# Mutations at the interface between a nanobody and AFR556Wp

The target was AFR556Wp from Eremothecium, possibly a single domain of the protein: MLRNCLSRGVFVRRFGTPAPKVYQLEEIRRLVRQPAADKVLVDVREPAELRECKLPNAINLPLKTYPAALSLSEEEFKKVFGIDKPSPEKELIFFCQAGVRAEAAQDLANSYGYEKTAVWPGSMKEWLAHGGGENV

The starting binder was a nanobody (VHH): EVQLQASGGGLVQAGGSLRLSCAASRSIESILFMGWYRQAPGKQRELVASINSDGITYYPDSVKGRFAISRDNAENTVYLQMNSLKPEDTAVYYCNTIFDDGRLFWGQGTQVTVSS

Structure prediction before any mutation:
């Protein structure tokens, strides 16, 4: 059995973090066309990145500016973001530009008590490469 | 790979202080975020302090005014100063960081026990 120091993150133990559910582009397109009351699309890009293109009905929780957004009380969250804090019973689907920040955001959400979480790894890069919402 | 080592926990009387350290195996000058969390038995993990790349800090009301986060880039270490400790602060304390490429890493926990 090979016992090298090749293990990435072996000395970093993650507690209570399940493997994230993954959404594909077509599933995202369906949610954009027909929003579901039990699902929230979460764009974790910074506000400047949204000026050119954003998904309709996604909330913006910028990872750099507000990495602890989901740890805020409901009252604090509403003051900062102007919307109600998502219920822990809803599924949060994280995306960004290229997927990496989305994975971090999903992991952080789990640490704040959100167990129904998913990522869209393709994110806006994939959205834009495939015509965005065209032919919706 | 990045390794984080949280240390400095122990037993302390109510009203006392502890300083926790989170040492990174690489430079922390390029972090977007570092956070301290705690988890008591049977409870969810909760954020107790964070600091971003601009030095802006956040604390929940339960610890605001008692806890202070700081960073030492030369030592690749982030500290949590915990003052006026209460029995309800008893928990395993964890640190994490997000680097500028967006990847998240967690450290192992350190036990803090506050006796009445």
């Amino acid at each position: 059995m090979l016992r090298n120091c090749l293990s990435r993150g072996v000395f970093v133990r993650r507690f209570g973090t399940p493997a994230p559910k993954v959404y594909q582009l077509e599933e995202i397109r369906r949610l954009v066309r027909q929003p579901a009351a039990d699902k929230v699309l979460v764009d974790v890009r910074e506000p400047a990145e949204l000026r050119e293109c954003k998904l309709p009905n996604a909330i913006n929780l910028p990872l750099k500016t507000y990495p602890a957004a989901l740890s805020l009380s409901e009252e604090e969250f509403k003051k900062v973001f102007g919307i109600d804090k998502p219920s822990p019973e809803k599924e949060l689907i994280f995306f960004c530009q290229a997927g990496v920040r989305a994975e971090a955001a999903q992991d952080l959400a789990n640490s704040y008590g959100y167990e129904k979480t998913a990522v869209w790894p393709g994110s806006m890069k994939e959205w834009l490469a495939h015509g965005g919402g065209e032919n919706v | 790979e990045v390794q984080l080592q949280a240390s400095g926990g122990g037993l302390v009387q109510a009203g006392g202080s502890l300083r926790l350290s989170c040492a990174a195996s690489r430079s922390i000058e390029s972090i977007l975020f570092m956070g301290w969390y705690r988890q008591a038995p049977g409870k969810q993990r909760e954020l107790v302090a964070s600091i971003n790349s601009d030095g802006i800090t956040y604390y929940p009301d339960s610890v605001k005014g008692r806890f202070a986060i700081s960073r030492d880039n030369a030592e690749n270490t982030v500290y949590l100063q915990m003052n006026s400790l209460k029995p309800e602060d008893t928990a395993v304390y964890y640190c994490n960081t997000i680097f500028d490429d967006g990847r998240l890493f967690w450290g192992q926990g350190t036990q803090v026990t506050v006796s009445s």

The site comprised the target's helical residues S71, E76, V100, R101, A104, D107, L108, S111 and Y112, and its loop residues R14 to T17, L63, K64, P67, A68, L72 and E115. Numbering runs sequentially along each chain and follows no antibody scheme. All structures and binding effects were computed rather than measured, and may be mistaken.

Initially, the binder's CDR1 residues L32 and F33 lay against the target's K64 and P67, while I98 and L104 in CDR3 covered a patch around the target's A104 and L108. From the framework, Y37, L47 and Y94 met the target's S111, Y112 and F15 respectively, and W106 hydrogen-bonded to its D107. This design served as the first running best.

## 1. Y58->K

Predicted affinity for the target after Y58->K was reduced. The binder's CDR2 tyrosine had only grazed the target's S71 and L72. With a flexible cation replacing the ring, the nanobody had no reliable placement, and so light an original contact did little to explain why.

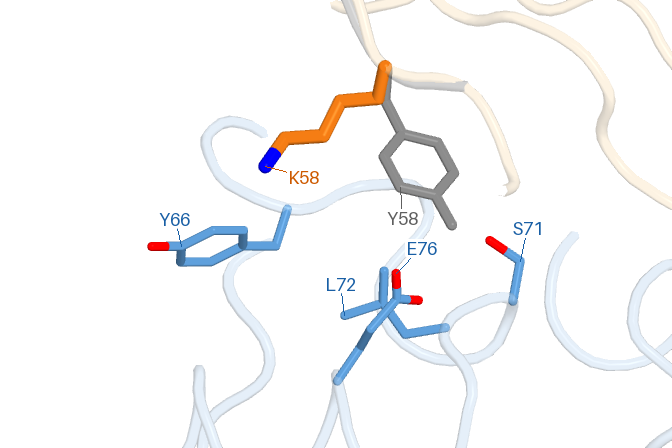
Y58->K is overlaid on the earlier pose near target Y66, S71, L72 and E76, with the old side chain gray, the new one orange and target residues blue. Here and below, any dashes link polar atoms that lie close in one sampled model; some don't hold up in repeat predictions, and the text doesn't count them.

## 2. I98->F

For I98->F, the predicted binding outlook was strongly negative. The CDR3 isoleucine had nestled against the target's L63, A104 and L108, whereas the mutant found no dependable pose. Phenylalanine is also hydrophobic, so its larger, rigid ring was the likelier problem.

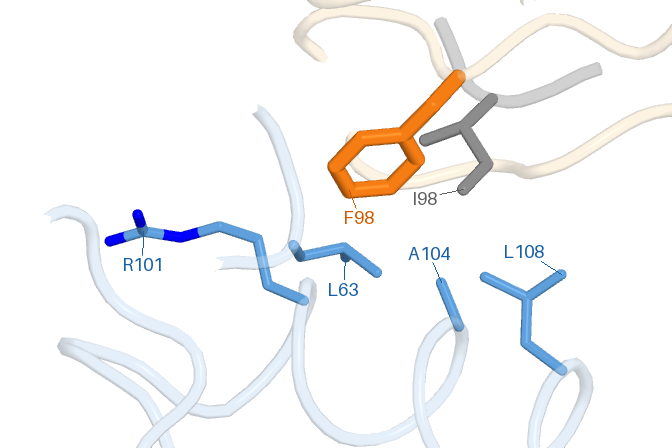
I98->F is shown with target L63, R101, A104 and L108.

## 3. L104->K

The binder with L104->K was a weaker predicted hit than the running best. This CDR3 leucine had covered the target's A104, D107 and L108. Lysine might in principle pair with D107, but no settled complex emerged, suggesting that leucine's nonpolar fit mattered more than a complementary charge.

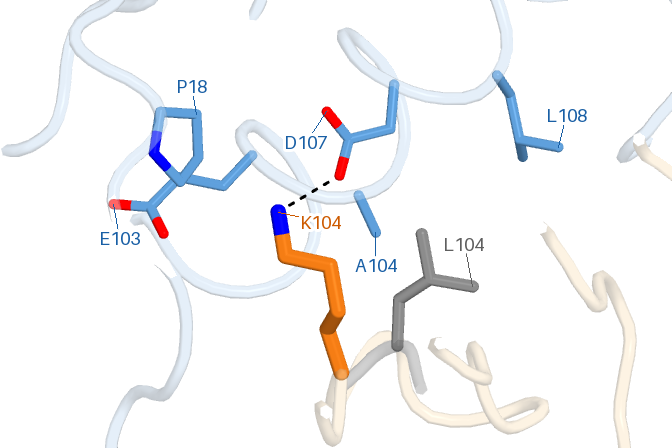
L104->K is shown with target P18, E103, A104, D107 and L108.

## 4. S53->E

In short, S53->E was expected to worsen binding. The CDR2 serine had brushed the target's K64, a plausible partner for glutamate. The mutant's placement was uncertain, however, leaving no evidence of a salt bridge and no clear cause for the loss.

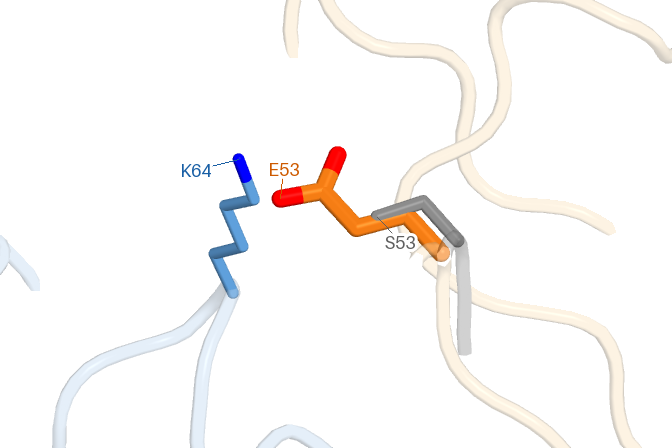
S53->E is overlaid on the earlier pose beside target K64.

## 5. F33->W

F33->W yielded a binder predicted to grip the target far less firmly than the running best. Phenylalanine in CDR1 had rested on the target's P67, but with tryptophan the complex could not be modelled reliably. The double ring was probably too bulky, and the starting design remained the running best.

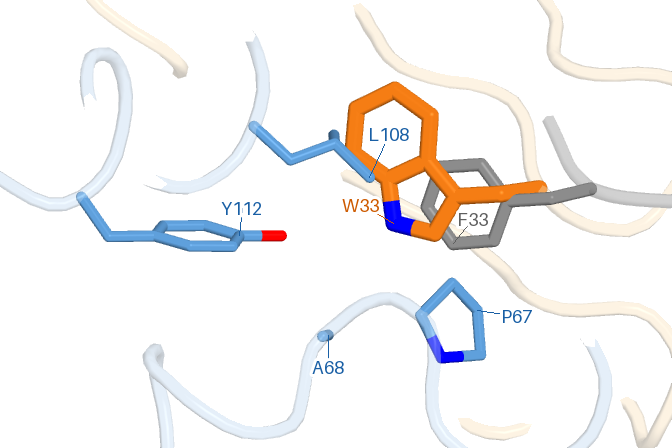
F33->W is shown with target P67, A68, L108 and Y112.

## 6. F33->L + I56->S + I98->L

Modelled affinity after F33->L + I56->S + I98->L was improved. The binder's L33 kept the contact with target P67 and added A68. Its L98 retained target L63 but gave up A104 and L108, while position 56 in CDR2 made no lasting contact in either form.

The smaller side chain at 33 may have seated more closely, although this candidate could not apportion the credit. All three mutations were carried forward.

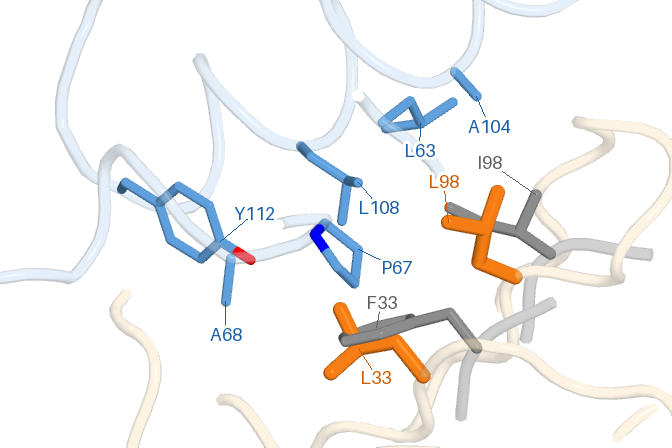
I98->L and F33->L are shown with target L63, P67, A68, A104, L108 and Y112.

## 7. Y58->K

On the new background, the computed outlook for Y58->K was strongly positive. Tyrosine had only skimmed the target's S71 and E76, whereas lysine formed a salt bridge with E76. The binder's L33 also reached target L108, and its W106 reached target G16.

The same mutation had lowered predicted binding in candidate 1. The intervening changes may have positioned CDR2 so that lysine could reach the carboxylate, which would make the value of this charge dependent on the surrounding fit. K58 joined the running best.

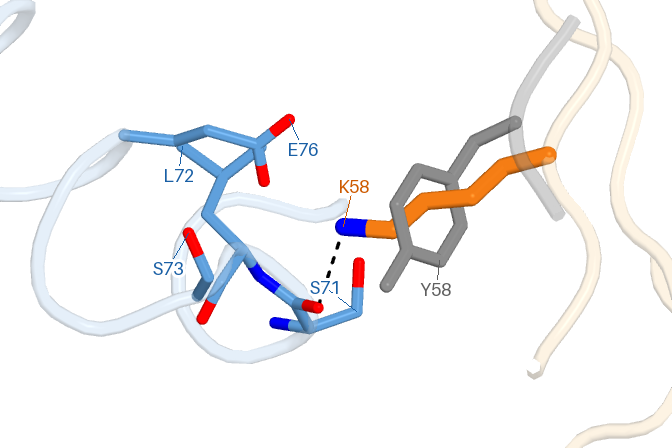
Y58->K is shown with target S71, L72, S73 and E76.

## 8. L33->M + L98->N + L104->K

The binder with L33->M + L98->N + L104->K was a far weaker predicted hit than the running best. These leucines had together covered the target's L63, P67, A68, A104, D107 and L108, and the mutant adopted no trustworthy pose. Placing an amide and a charge against this largely nonpolar surface was probably costly, though the individual effects could not be separated.

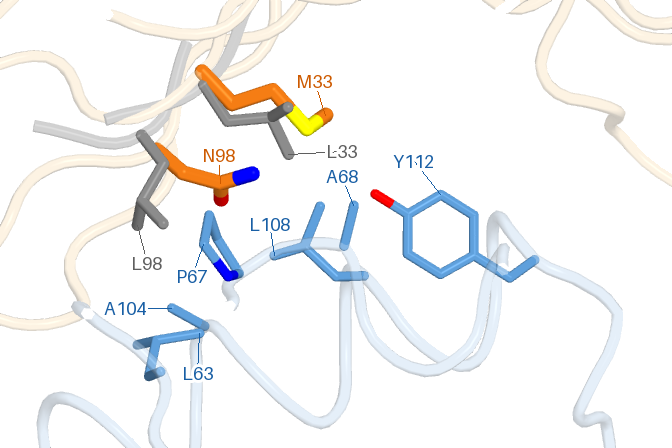
L33->M and L98->N are overlaid on the earlier pose near target L63, P67, A68, A104, L108 and Y112.

## 9. I28->L + E29->S + L33->Y

Put briefly, I28->L + E29->S + L33->Y was expected to make binding much worse. CDR1 positions 28 and 29 had no persistent target contact before or after. The binder's Y33 kept target P67 and A68 and hydrogen-bonded to Y112, but lost L108.

The K58 salt bridge also disappeared, as did the contacts of binder W106 and Q108 with target G16 and F15. The ring may have displaced the nanobody, although the other two mutations could have contributed.

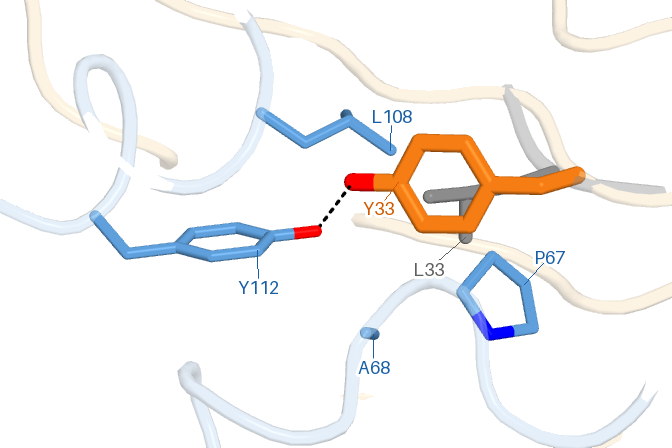
L33->Y is shown with target P67, A68, L108 and Y112.

## 10. D100->W

D100->W gave a binder whose modelled grip was much looser than that of the running best. This CDR3 position kept its backbone hydrogen bond to the target's K64, so tryptophan added bulk without a new partner. Elsewhere, binder R45 lost its hydrogen bond to the backbone of target F15, and binder W106 and Q108 parted from target G16 and F15. An altered CDR3 conformation might have shifted the framework.

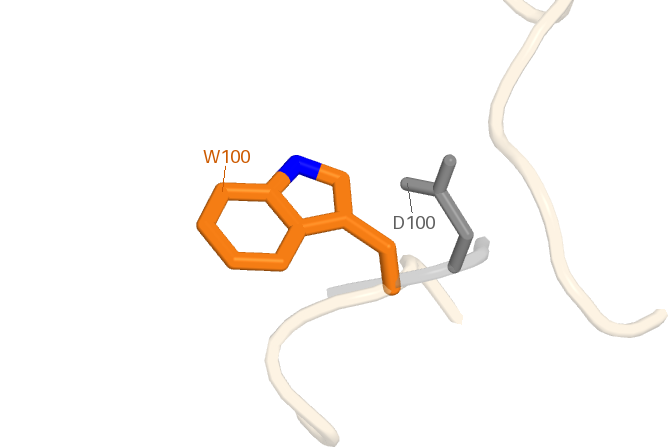
D100->W is shown with no target residue close enough to be drawn.

## 11. L33->I

Predicted affinity after L33->I was sharply reduced. Isoleucine kept the target's P67 but lost A68 and L108. Binder K58 gained contact with target S71, yet R45 and W106 lost their links to target F15 and G16 respectively. Because the two side chains are isomers, shape was the probable cause: isoleucine branches nearer the backbone and seemed unable to span the same surface.

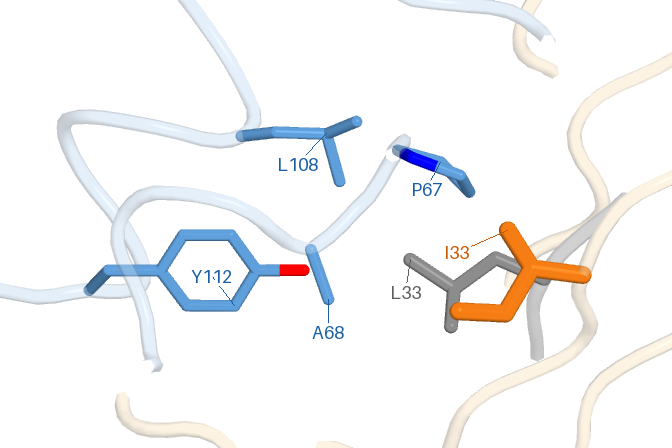
L33->I is shown with target P67, A68, L108 and Y112.

## 12. N52->E

The predicted binding outlook for N52->E was positive. The CDR2 asparagine had made no regular contact, and the longer glutamate just reached the target's P67 and A68. Binder Y37 gained a hydrogen bond to target S111, while binder Q44 stopped packing against target E115. Glutamate formed no salt bridge with the target, so its benefit may have been indirect, through a small adjustment of the pose. E52 was carried forward.

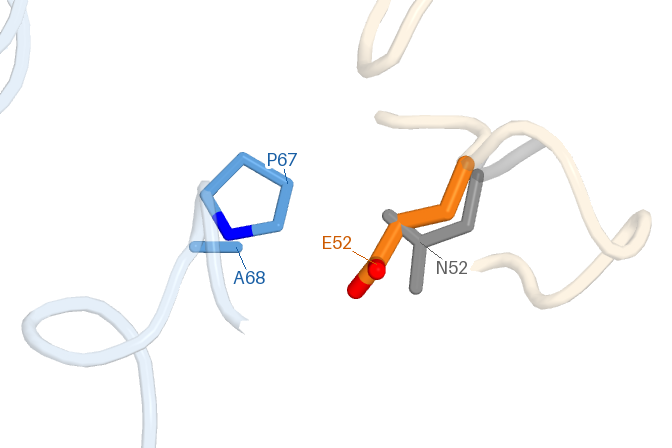
N52->E is shown with target P67 and A68.

## 13. R103->G

The binder with R103->G was computed to be a weaker hit than the running best. The CDR3 arginine had leaned on the target's V100, presumably through its aliphatic stem. Glycine removed that contact, and binder W106 also lost target G16. Added loop flexibility may have compounded the loss of packing.

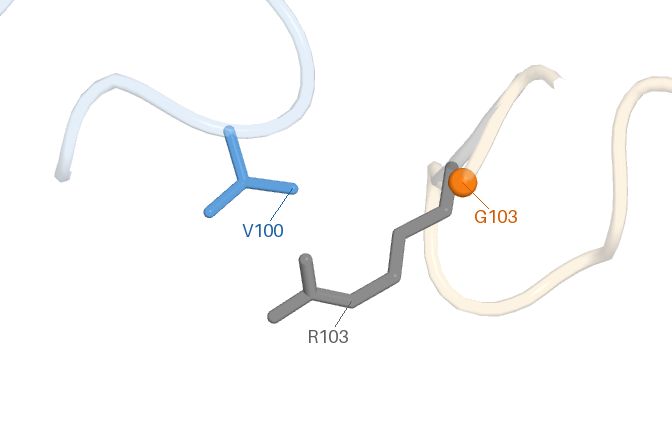
R103->G is shown with target V100.

## 14. L32->V + D101->F + L104->R

In brief, the prediction for L32->V + D101->F + L104->R was much worse binding. The binder's L32 had lain along target K64, its D101 in CDR3 had grazed target V100, and its L104 had covered target A104, D107 and L108. No stable placement was found afterwards. A cation at binder position 104 was a plausible liability, given candidate 3, but was not isolated here.

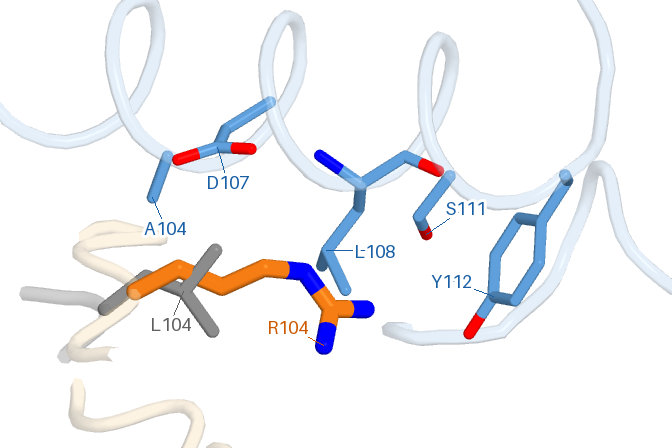
L104->R is overlaid on the earlier pose near target A104, D107, L108, S111 and Y112.

## 15. L32->V + D100->E + L104->N

L32->V + D100->E + L104->N produced a binder expected to hold the target far less firmly than the running best. The pose was unresolved, so neither the contacts of binder positions 32 and 100 with target K64 nor the packing around target L108 could be confirmed. Shortening both leucines, and making one polar, probably sacrificed nonpolar contact, though no single mutation could be blamed.

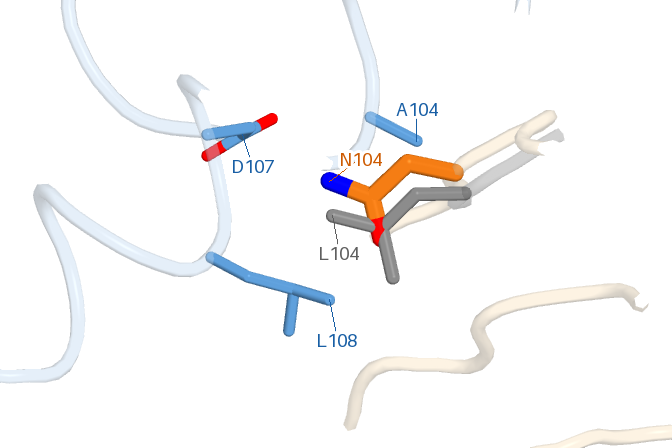
L104->N is overlaid on the earlier pose near target A104, D107 and L108.

## 16. L32->A + E52->T + K58->N

Computed affinity after L32->A + E52->T + K58->N was greatly reduced. The binder's A32 only skimmed target K64 and P67, and T52 lost its light touch on target P67 and A68. N58 traded the salt bridge with target E76 for a hydrogen bond to S71.

The wider interface rearranged as well. Binder R45 left the target's F15 backbone for a salt bridge with D107, and binder Y94 and D100 settled against target F15 and K64. Meanwhile, binder L33 lost target A68, and Y37 lost its hydrogen bond to target S111. The new contacts apparently did not compensate for the combined losses.

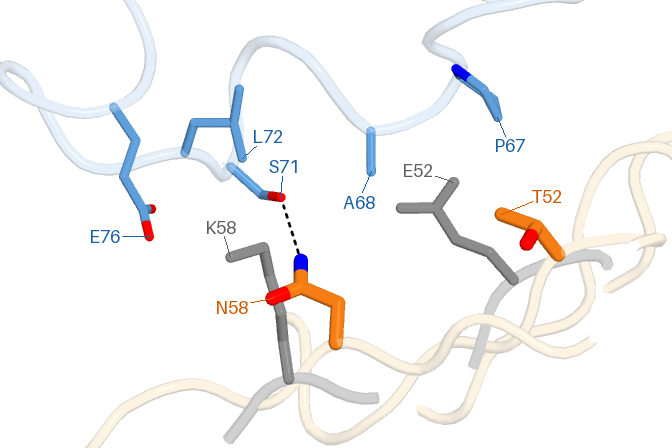
K58->N and E52->T are shown with target P67, A68, S71, L72 and E76.

## 17. L33->F

For L33->F, the modelled binding outlook was strongly negative. The restored phenylalanine touched the target's P67 and A68 but not L108. Although binder E52 rested more fully on target P67, Y37 and R45 lost their hydrogen bonds to target S111 and F15, and W106 left target G16. This single reversion isolated the preference for leucine on this background and supported its contribution in candidate 6.

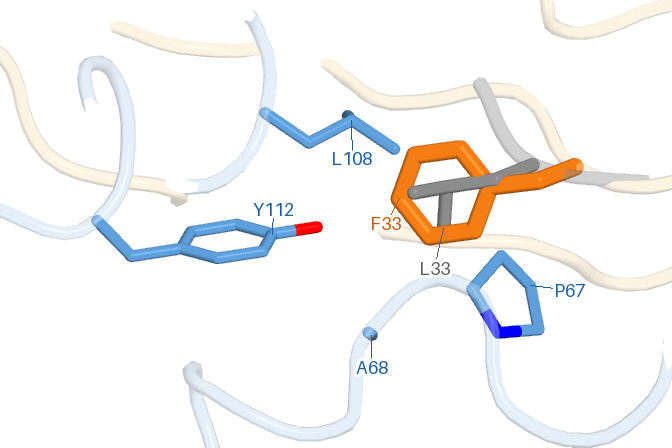
L33->F is shown with target P67, A68, L108 and Y112.

## 18. L104->I

The binder with L104->I was a much weaker predicted hit than the running best. Isoleucine met the same target residues, A104, D107 and L108, so its own contacts did not explain the drop. Binder Q44 regained packing on target E115, but Y37 lost its hydrogen bond to target S111 and R103 left target V100. The altered branching may have nudged CDR3 and the adjoining framework.

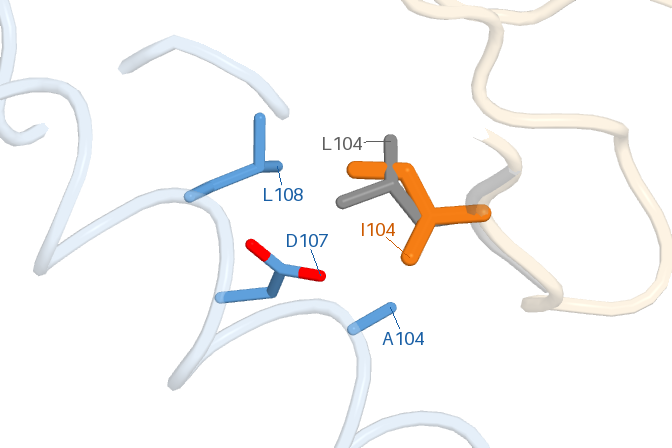
L104->I is shown with target A104, D107 and L108.

## The resulting design and the target's preferences

The best design overall was candidate 12, which carried F33->L + N52->E + I56->S + Y58->K + I98->L. It had a confidently modelled interface and was predicted to bind far better than the start.

Its sequence was: EVQLQASGGGLVQAGGSLRLSCAASRSIESILLMGWYRQAPGKQRELVASIESDGSTKYPDSVKGRFAISRDNAENTVYLQMNSLKPEDTAVYYCNTLFDDGRLFWGQGTQVTVSS

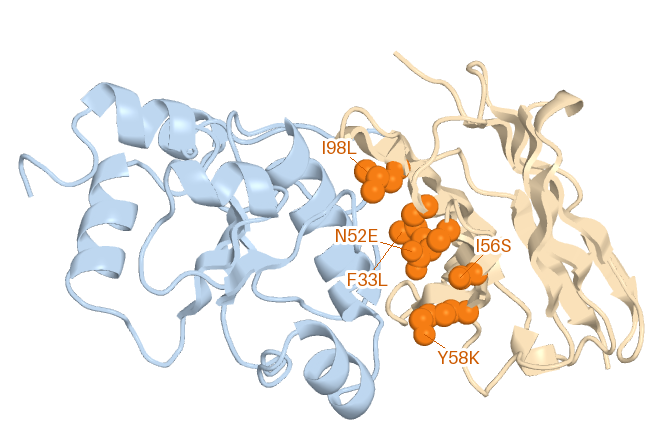
The whole final complex is shown with the target pale blue, the binder pale orange and the side chains that differ from the start as orange spheres.

The predictions favored a center of closely fitted leucines: binder L33 across target P67, A68 and L108, and binder L104 across target A104, D107 and L108. Even isoleucine was a poor substitute at either position. Binder L98 on target L63 and L32 on target K64 extended this packing, though neither leucine was tested in isolation.

Around that center, the models favored lysine at binder position 58 opposite target E76, provided the surrounding fit allowed it, along with glutamate at 52, arginine at 103 against target V100, and aspartate over tryptophan at 100. The framework also carried the interface: binder Y37, Q44, R45 and W106 hydrogen-bonded to target S111, E115, F15 and D107 respectively, while W106 and Q108 rested on target F15. Weaker predictions often coincided with lost framework contacts.

The predictions argued against aromatic rings at binder positions 33 and 98, against lysine and probably other polar residues at 104, and against adding a charge merely because an opposite one lay nearby, as at 53.